A site made mostly of β-strands poses a chemical problem: a binder must replace the water around exposed polar groups while also fitting the nonpolar side chains between them. The target here is a blue (type 1) copper domain-containing protein from Kordiimonadales, possibly one domain of it, and the binder is a nanobody. All structures and binding effects below are computed predictions, not experimental findings.

Target sequence: MMTTLSRSALLRLAALLTLGAPAWAADHVVSQQGRRFHPSEIAIKAGDTVTISNDDEFLHHVYIKGEGMEYDSGGQPIGTSLTIPFPAKGVFEVRCDIHPKMRLTVTVE

Starting nanobody: QVQLQESGGGLVQPGGSLRLSCAASGSISSFNVVGWYRQDPGKGRELVALINDGGITAYAGSVKGRFTISRDNAKNTVYLEMSSLKPEDTAVYYCNAILRIGVGRTGSFWGQGTQVTVSS

Predicted starting complex, target first:
């Protein structure tokens, strides 16, 4: 079993080959379409990623503010995606400041 | 195999500047997200800055306006320009690369870290 080959890996660190194994995480896809997030609520594990696509024909924005964290994509162009890691537990509201009713709730457990 | 190596850390006085570099052994243009995290003793790793494969950047609120992330795909290097440094910026800084793999999965690759100390 390869886990023993990489016995130098520490629990707090991901990634290893000579130094540590790569950490695998789920990637949760969310679409911005029709001025809404699809889905608008997700539950993920700490260390997972969320990939947010702009599937509308106009500019969007990904904004997150919380304790010890602020994430501001600026204008997100048409047809682009932004992958955002969530390393810490908590409840995060993602919004688009261009379209104030757009809300995505990310619960990180 | 992806290997990341940070450099550019050190001791600096408050108000000073540093440039961190993260050299990758593979092509960084293949990663969906590259970025910087930092860790205080006894705490988890905190996001500092990200840059995606389309050049969109994101910053932690505590560093916005003071730090700038960039990437140079030709040199396989990600940079963090740090200015107006404060004692609160003291931490080990880690480079991170994220690659979407398979259906609904990402892989995360980390460097070994470089120490930044802001102190008089």
């Amino acid at each position: 079993m390869m886990t023993t080959l990489s016995r130098s890996a520490l629990l707090r660190l991901a990634a290893l080959l000579t130094l540590g194994a790569p950490a695998w995480a789920a990637d949760h896809v969310v679409s911005q379409q029709g001025r809404r997030f699809h889905p608008s609520e997700i539950a993920i594990k700490a260390g997972d990623t969320v990939t947010i696509s702009n599937d509308d024909e106009f500019l969007h924005h990904v904004y997150i503010k919380g304790e010890g964290m602020e994430y501001d994509s600026g204008g997100q162009p048409i047809g682009t995606s932004l992958t955002i890691p969530f390393p810490a537990k908590g409840v995060f509201e993602v919004r688009c400041d261009i379209h104030p009713k757009m809300r995505l709730t990310v619960t990180v457990e | 195999q992806v290997q990341l190596q940070e450099s550019g850390g050190g001791l600096v006085q408050p108000g000073g500047s540093l440039r961190l570099s993260c050299a990758a052994s593979g092509s960084i243009s293949s990663f969906n997200v590259v970025g910087w995290y930092r860790q205080d003793p006894g705490k988890g790793r905190e996001l500092v800055a990200l840059i995606n494969d389309g050049g969109i950047t994101a910053y932690a609120g505590s560093v916005k306006g003071r730090f700038t992330i960039s990437r140079d795909n030709a040199k396989n290097t990600v940079y963090l320009e740090m200015s107006s440094l404060k004692p609160e910026d003291t931490a080990v800084y880690y480079c991170n690369a994220i690659l979407r793999i398979g259906v609904g999965r990402t892989g995360s690759f980390w460097g070994q870290g470089t120490q930044v100390t802001v102190s008089s």

Numbering is sequential along each chain, not by an antibody scheme. Residues belong to the binder unless marked as the target's. Each variant is built on and compared with the baseline, the best design so far.

Problem. In CDR3, Ile101 rests on target Trp24, and Ser108 grazes target Pro22 and Ala23. Thr106 lies against target Asp27 and Thr49, sharing a backbone hydrogen bond with target Ala25. What does Ile101→Gly/Thr106→Lys/Ser108→His do?

Solution. Predicted binding is greatly reduced, and no reliable pose emerges. Lost packing at 101 or crowding at 106 could be responsible.

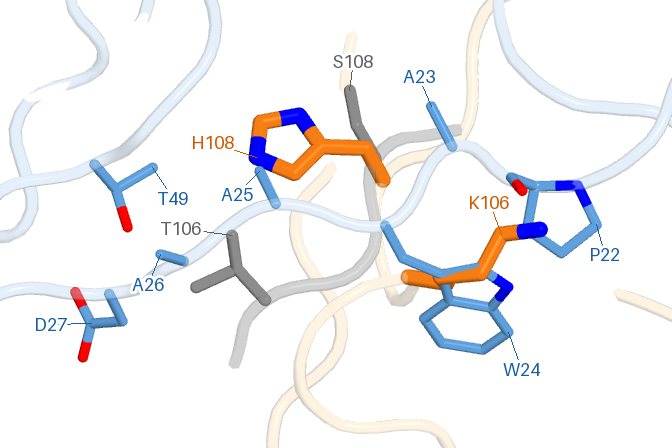
Thr106→Lys/Ser108→His overlaid on the baseline pose near target Ala23, Asp27 and Thr49, with old side chains gray, new ones orange and target residues blue. These views use one predicted model apiece and draw its polar contacts as dashes; the description keeps to bonds found in a majority of the models.

Problem. How does Ile101→Val/Ser108→Asn fare at the same contacts with target Pro22 to Trp24?

Solution. Predicted binding is essentially unchanged, so the baseline stays. Val101 still meets target Trp24, and Asn108 forms a backbone hydrogen bond with target Ala23. A smaller branched hydrocarbon apparently suffices at 101.

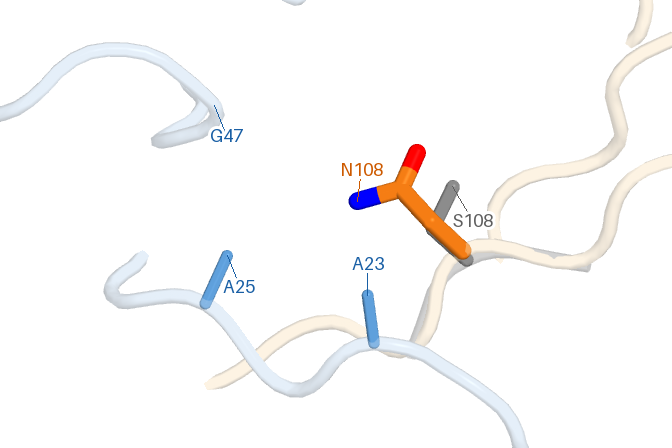
Ser108→Asn beside target Ala23, Ala25 and Gly47.

Problem. Leu50 in CDR2 touches target Pro85, and Thr106 sits against target Asp27. What follows from Leu50→Thr/Thr106→Asp?

Solution. This is a far poorer predicted binder, with no dependable placement. The new carboxylate may repel target Asp27, while threonine offers the proline less hydrocarbon.

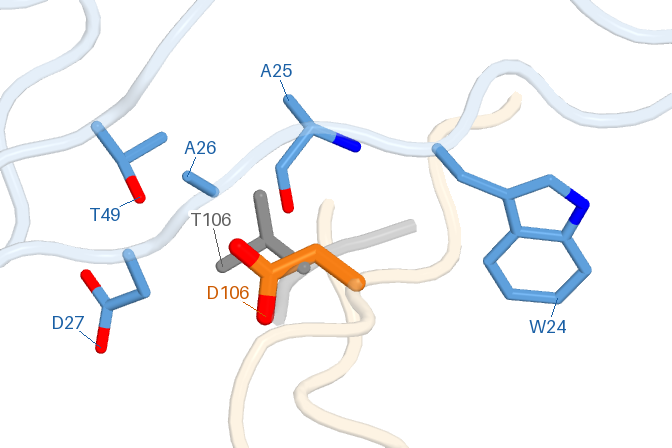
Thr106→Asp overlaid on the baseline pose near target Asp27 and Thr49.

Problem. Ala58 in CDR2 meets target Tyr71, Arg105 skims target Trp24 to Asp27, and Thr106 contacts target Asp27 and Thr49. What about Ala58→Tyr/Arg105→Met/Thr106→Tyr?

Solution. The variant is far inferior by the score, and its pose is uncertain. One or both rings may fit badly where small residues sat.

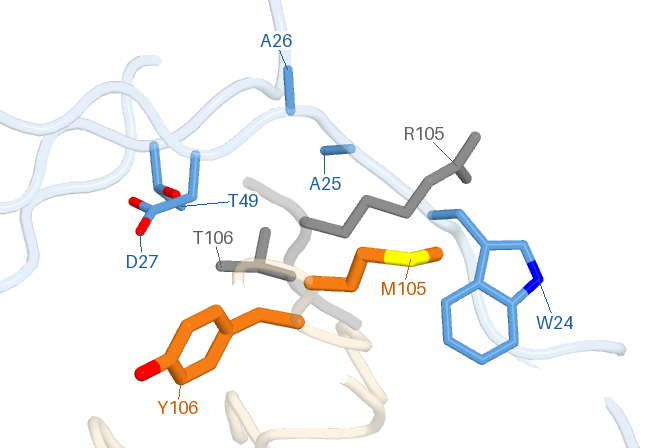
Arg105→Met/Thr106→Tyr overlaid on the baseline pose near target Trp24, Asp27 and Thr49.

Problem. Thr57 brushes target Asp72 and Ser73, next to Ala58 on target Tyr71. How does Thr57→Asn/Ala58→His compare?

Solution. Predicted binding is reduced. There is no trustworthy pose, but a polar ring at 58 may suit the tyrosine less than a methyl group does.

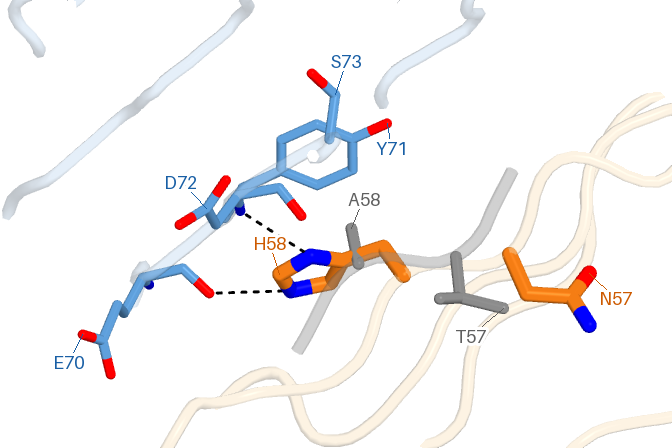
Thr57→Asn/Ala58→His beside target Glu70 to Ser73.

Problem. Asn52 in CDR2 hydrogen-bonds to the backbone of target Ser81, Arg100 in CDR3 forms a salt bridge with target Asp27, and Ser108 grazes target Pro22 and Ala23. What does Asn52→Tyr/Arg100→Lys/Ser108→Asn do?

Solution. The modelled interface improves greatly, and this becomes the baseline. Tyr52 lies on target Leu82 and Thr83, hydrogen-bonding to target Tyr71 and the Thr83 backbone. Lys100 keeps the salt bridge, bonds to target Thr51 and touches target Thr83, while Asn108 hardly reaches target Gly47. Tyr59 gains a backbone bond with target Asp72, though Val33 and Leu50 lose their earlier packing. The tyrosine's combination of surface and polarity probably helps, as may the lysine, but neither change is isolated.

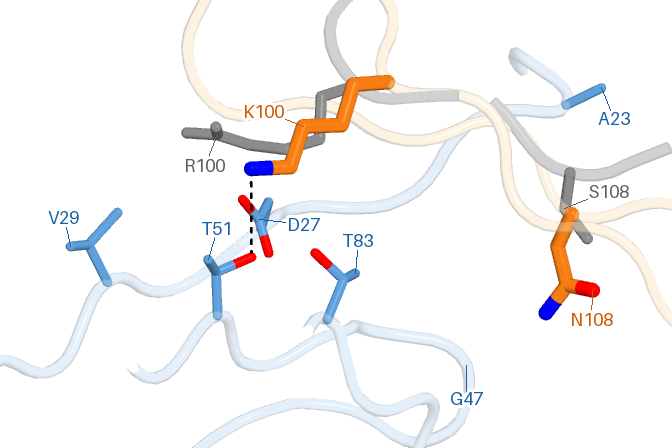
Arg100→Lys/Ser108→Asn among target Asp27, Gly47, Thr51 and Thr83.

Problem. Tyr52 spans target Tyr71, Leu82 and Thr83, and Thr106 now also hydrogen-bonds to target Thr49. What happens with Tyr52→Thr/Thr106→Val?

Solution. Predicted binding is sharply reduced. Thr52 only skims target Ser81 and Leu82. Val106 keeps the backbone bond but has no hydroxyl for target Thr49. Either loss could outweigh the contacts gained elsewhere.

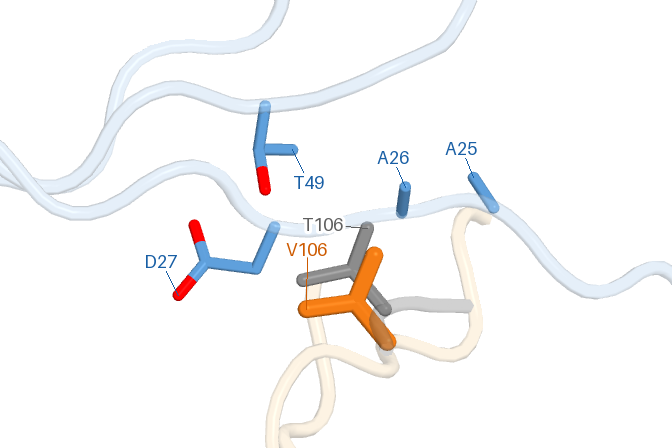
Thr106→Val beside target Ala25, Asp27 and Thr49.

Problem. Thr57 lightly touches target Asp72 and Ser73, while Gly104 in CDR3 pairs with the backbone of target Asp27. How does Thr57→Ile/Gly104→Pro fare?

Solution. It is a much poorer predicted binder, without a settled pose. Proline lacks an amide hydrogen and restricts the backbone, so it plausibly disrupts that pairing.

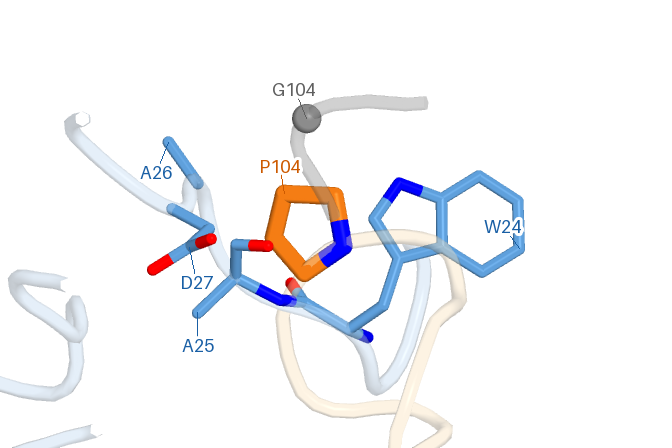
Gly104→Pro overlaid on the baseline pose near target Trp24 to Asp27.

Problem. Leu50 now leans on target Tyr71, the residue to which Tyr52 hydrogen-bonds. What results from Leu50→Arg/Tyr52→Gln?

Solution. By the score it is far inferior, and it cannot be placed reliably. Flexible polar chains probably cover this largely nonpolar patch poorly.

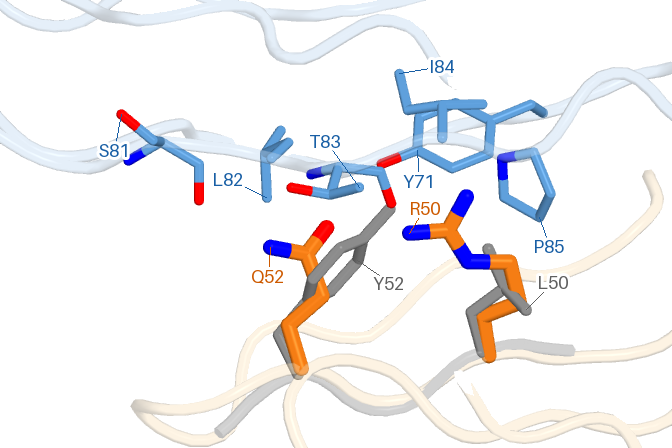
Leu50→Arg/Tyr52→Gln overlaid on the baseline pose near target Tyr71, Leu82 and Pro85.

Problem. Ile56 in CDR2 nestles against target Pro77, Thr80 and Leu82, and Thr106 bonds to target Thr49. What does Ile56→Val/Thr106→Ile do?

Solution. The modelled interface deteriorates severely. Val56 makes no lasting contact, and Ile106 retains packing and the backbone bond but loses the hydrogen bond to target Thr49. Reach at 56, the hydroxyl at 106, or both seem to matter.

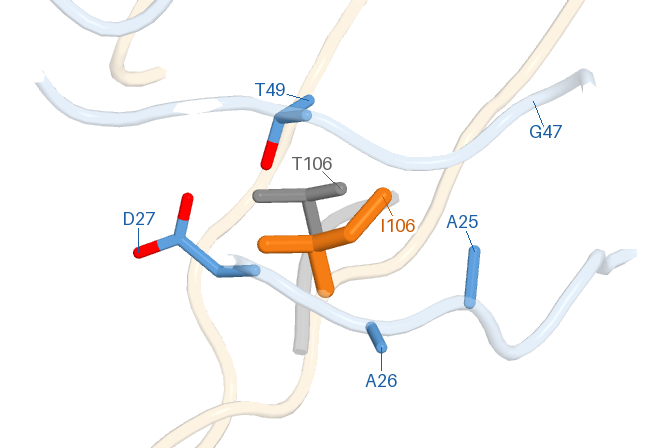
Thr106→Ile beside target Ala25, Asp27 and Thr49.

Problem. Ile56 covers target Pro77, Thr80 and Leu82, while Lys100 and Gly104 both engage target Asp27. What about Ile56→Val/Lys100→Glu/Gly104→Leu?

Solution. Predicted binding is greatly reduced, leaving the pose unresolved. Glutamate likely turns a salt bridge into repulsion, though the other changes may contribute.

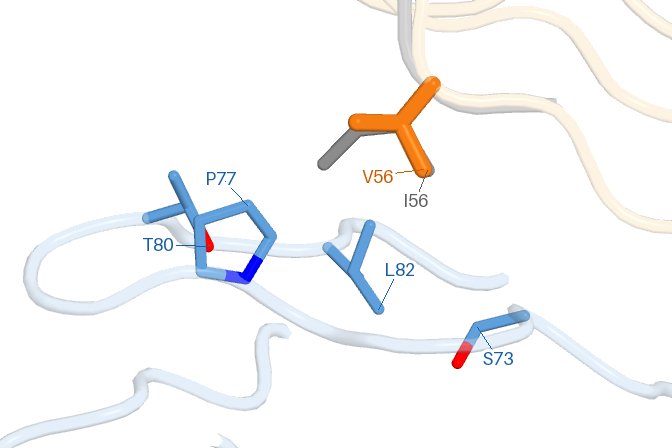
Ile56→Val overlaid on the baseline pose near target Pro77, Thr80 and Leu82.

Problem. Arg105 lies on target Trp24, and Thr106 contacts target Ala25, Asp27 and Thr49. How does Arg105→Tyr/Thr106→Gln compare?

Solution. A far poorer predicted binder results, with no convincing pose. Glutamine can hydrogen-bond but may be too long to replace threonine, and the tyrosine's share is unknown.

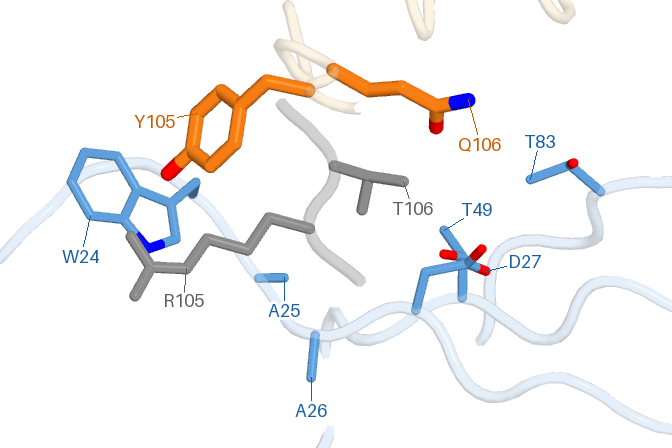
Arg105→Tyr/Thr106→Gln overlaid on the baseline pose near target Trp24, Asp27 and Thr49.

Problem. Ile56 touches target Pro77, Thr80 and Leu82, and Ala58 touches target Tyr71. What follows from Ile56→Thr/Ala58→Leu?

Solution. The variant is inferior by the score. Leu58 reaches target Tyr71, Ser73 and Ile84, but Thr56 keeps only target Leu82, and Leu50 and Tyr52 let go of target Tyr71. Lost hydrocarbon at 56 may outweigh the added packing.

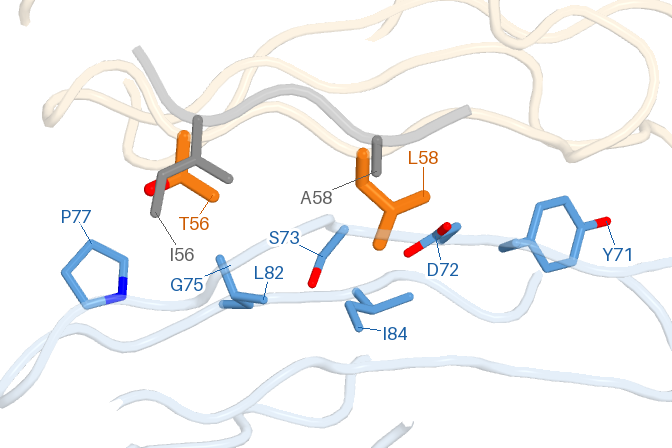
Ile56→Thr/Ala58→Leu among target Tyr71, Pro77, Leu82 and Ile84.

Problem. Val34 in CDR1 has no stable contact, whereas Tyr52 engages target Tyr71, Leu82 and Thr83. What does Val34→Met/Tyr52→Ser do?

Solution. Predicted binding is much reduced. Neither new residue holds the target, and Lys100 loses its contacts, including the salt bridge. The ring may help seat CDR3, although an internal effect of Met34 is also possible.

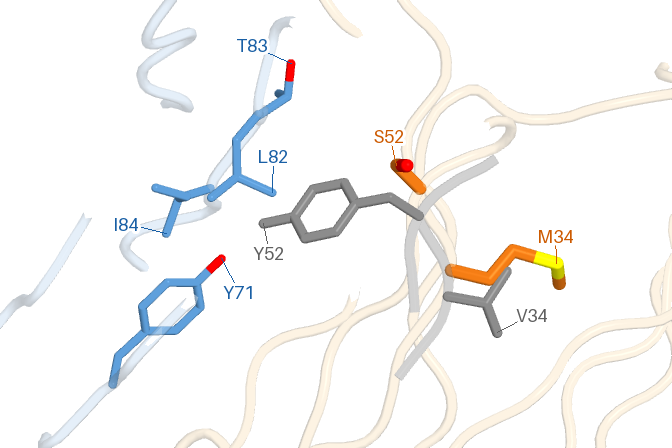
Val34→Met/Tyr52→Ser with target Tyr71, Leu82 and Thr83.

Problem. Ala58 sits on target Tyr71, and Gly107 in CDR3 has no regular partner. How does Ala58→Leu/Gly107→Ala fare?

Solution. This is a better predicted binder, and both changes join the baseline. Leu58 covers target Tyr71, Ser73 and Ile84, while Ala107 just grazes target Pro22 and Ala23. Framework Leu47 and Ala60 engage target Tyr71 as Leu50 shifts to target Pro85. Tyr52 loses its bond to target Tyr71, and Lys100 leaves target Thr83. Leucine's wider packing is the likeliest benefit, which suggests that Thr56 caused the earlier setback with Leu58.

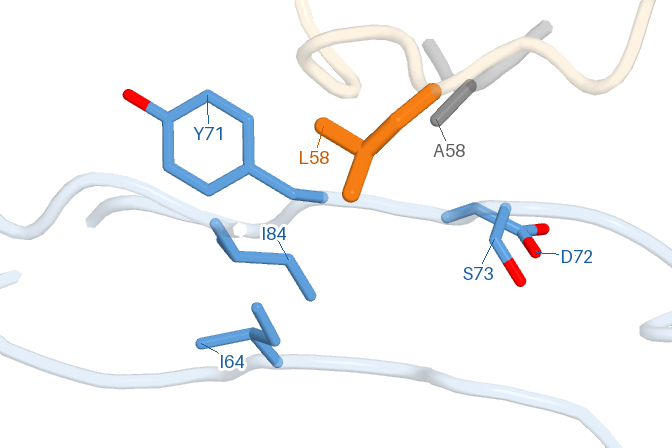
Ala58→Leu beside target Tyr71, Ser73 and Ile84.

Problem. Val33 in CDR1 skims target Thr83, Lys100 pairs with target Asp27, and Ala107 brushes target Pro22 and Ala23. What results from Val33→Asn/Lys100→His/Ala107→Leu?

Solution. The modelled interface deteriorates. Asn33 and His100 hydrogen-bond to target Thr83, and Leu107 meets target Pro22 and Trp24, but the salt bridge at 100 disappears and Ile98 leaves target Thr49. That charge pair may be worth more than the additions.

The best design overall, a far better predicted binder than the start, carries Asn52→Tyr/Ala58→Leu/Arg100→Lys/Gly107→Ala/Ser108→Asn. It is the baseline that this variant fails to displace.

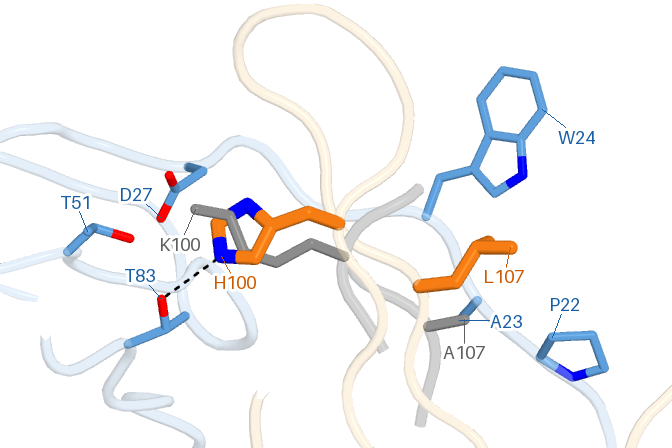
Lys100→His/Ala107→Leu among target Pro22, Trp24, Asp27 and Thr83.

Final nanobody: QVQLQESGGGLVQPGGSLRLSCAASGSISSFNVVGWYRQDPGKGRELVALIYDGGITLYAGSVKGRFTISRDNAKNTVYLEMSSLKPEDTAVYYCNAILKIGVGRTANFWGQGTQVTVSS

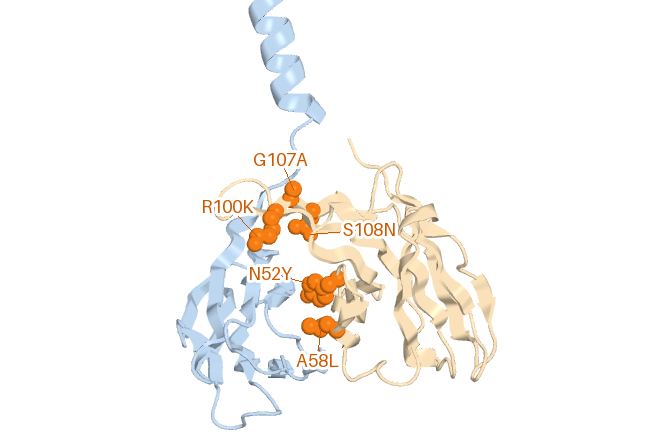
The final complex, with the target pale blue, the binder pale orange and side chains that differ from the start as orange spheres.

The predictions favor a binder that holds two patches of this target. In CDR2, they favor nonpolar coverage: Leu50 on target Pro85, Tyr52 on target Leu82 and Thr83, Ile56 reaching target Pro77, and Leu58 across target Tyr71 and Ile84. Alongside, Tyr59 and Gly61 pair with the target backbone, and Lys64 forms a salt bridge with target Asp72.

In CDR3, they favor a positive charge at 100 for target Asp27, a branched hydrocarbon at 101 for target Trp24, and glycine at 104 and threonine at 106 for backbone pairing.

They disfavor variants that shrink 52 or 56, put a ring at 58, remove the positive charge at 100, or replace Gly104 or Thr106. Because every variant combines changes, each of these preferences remains an inference.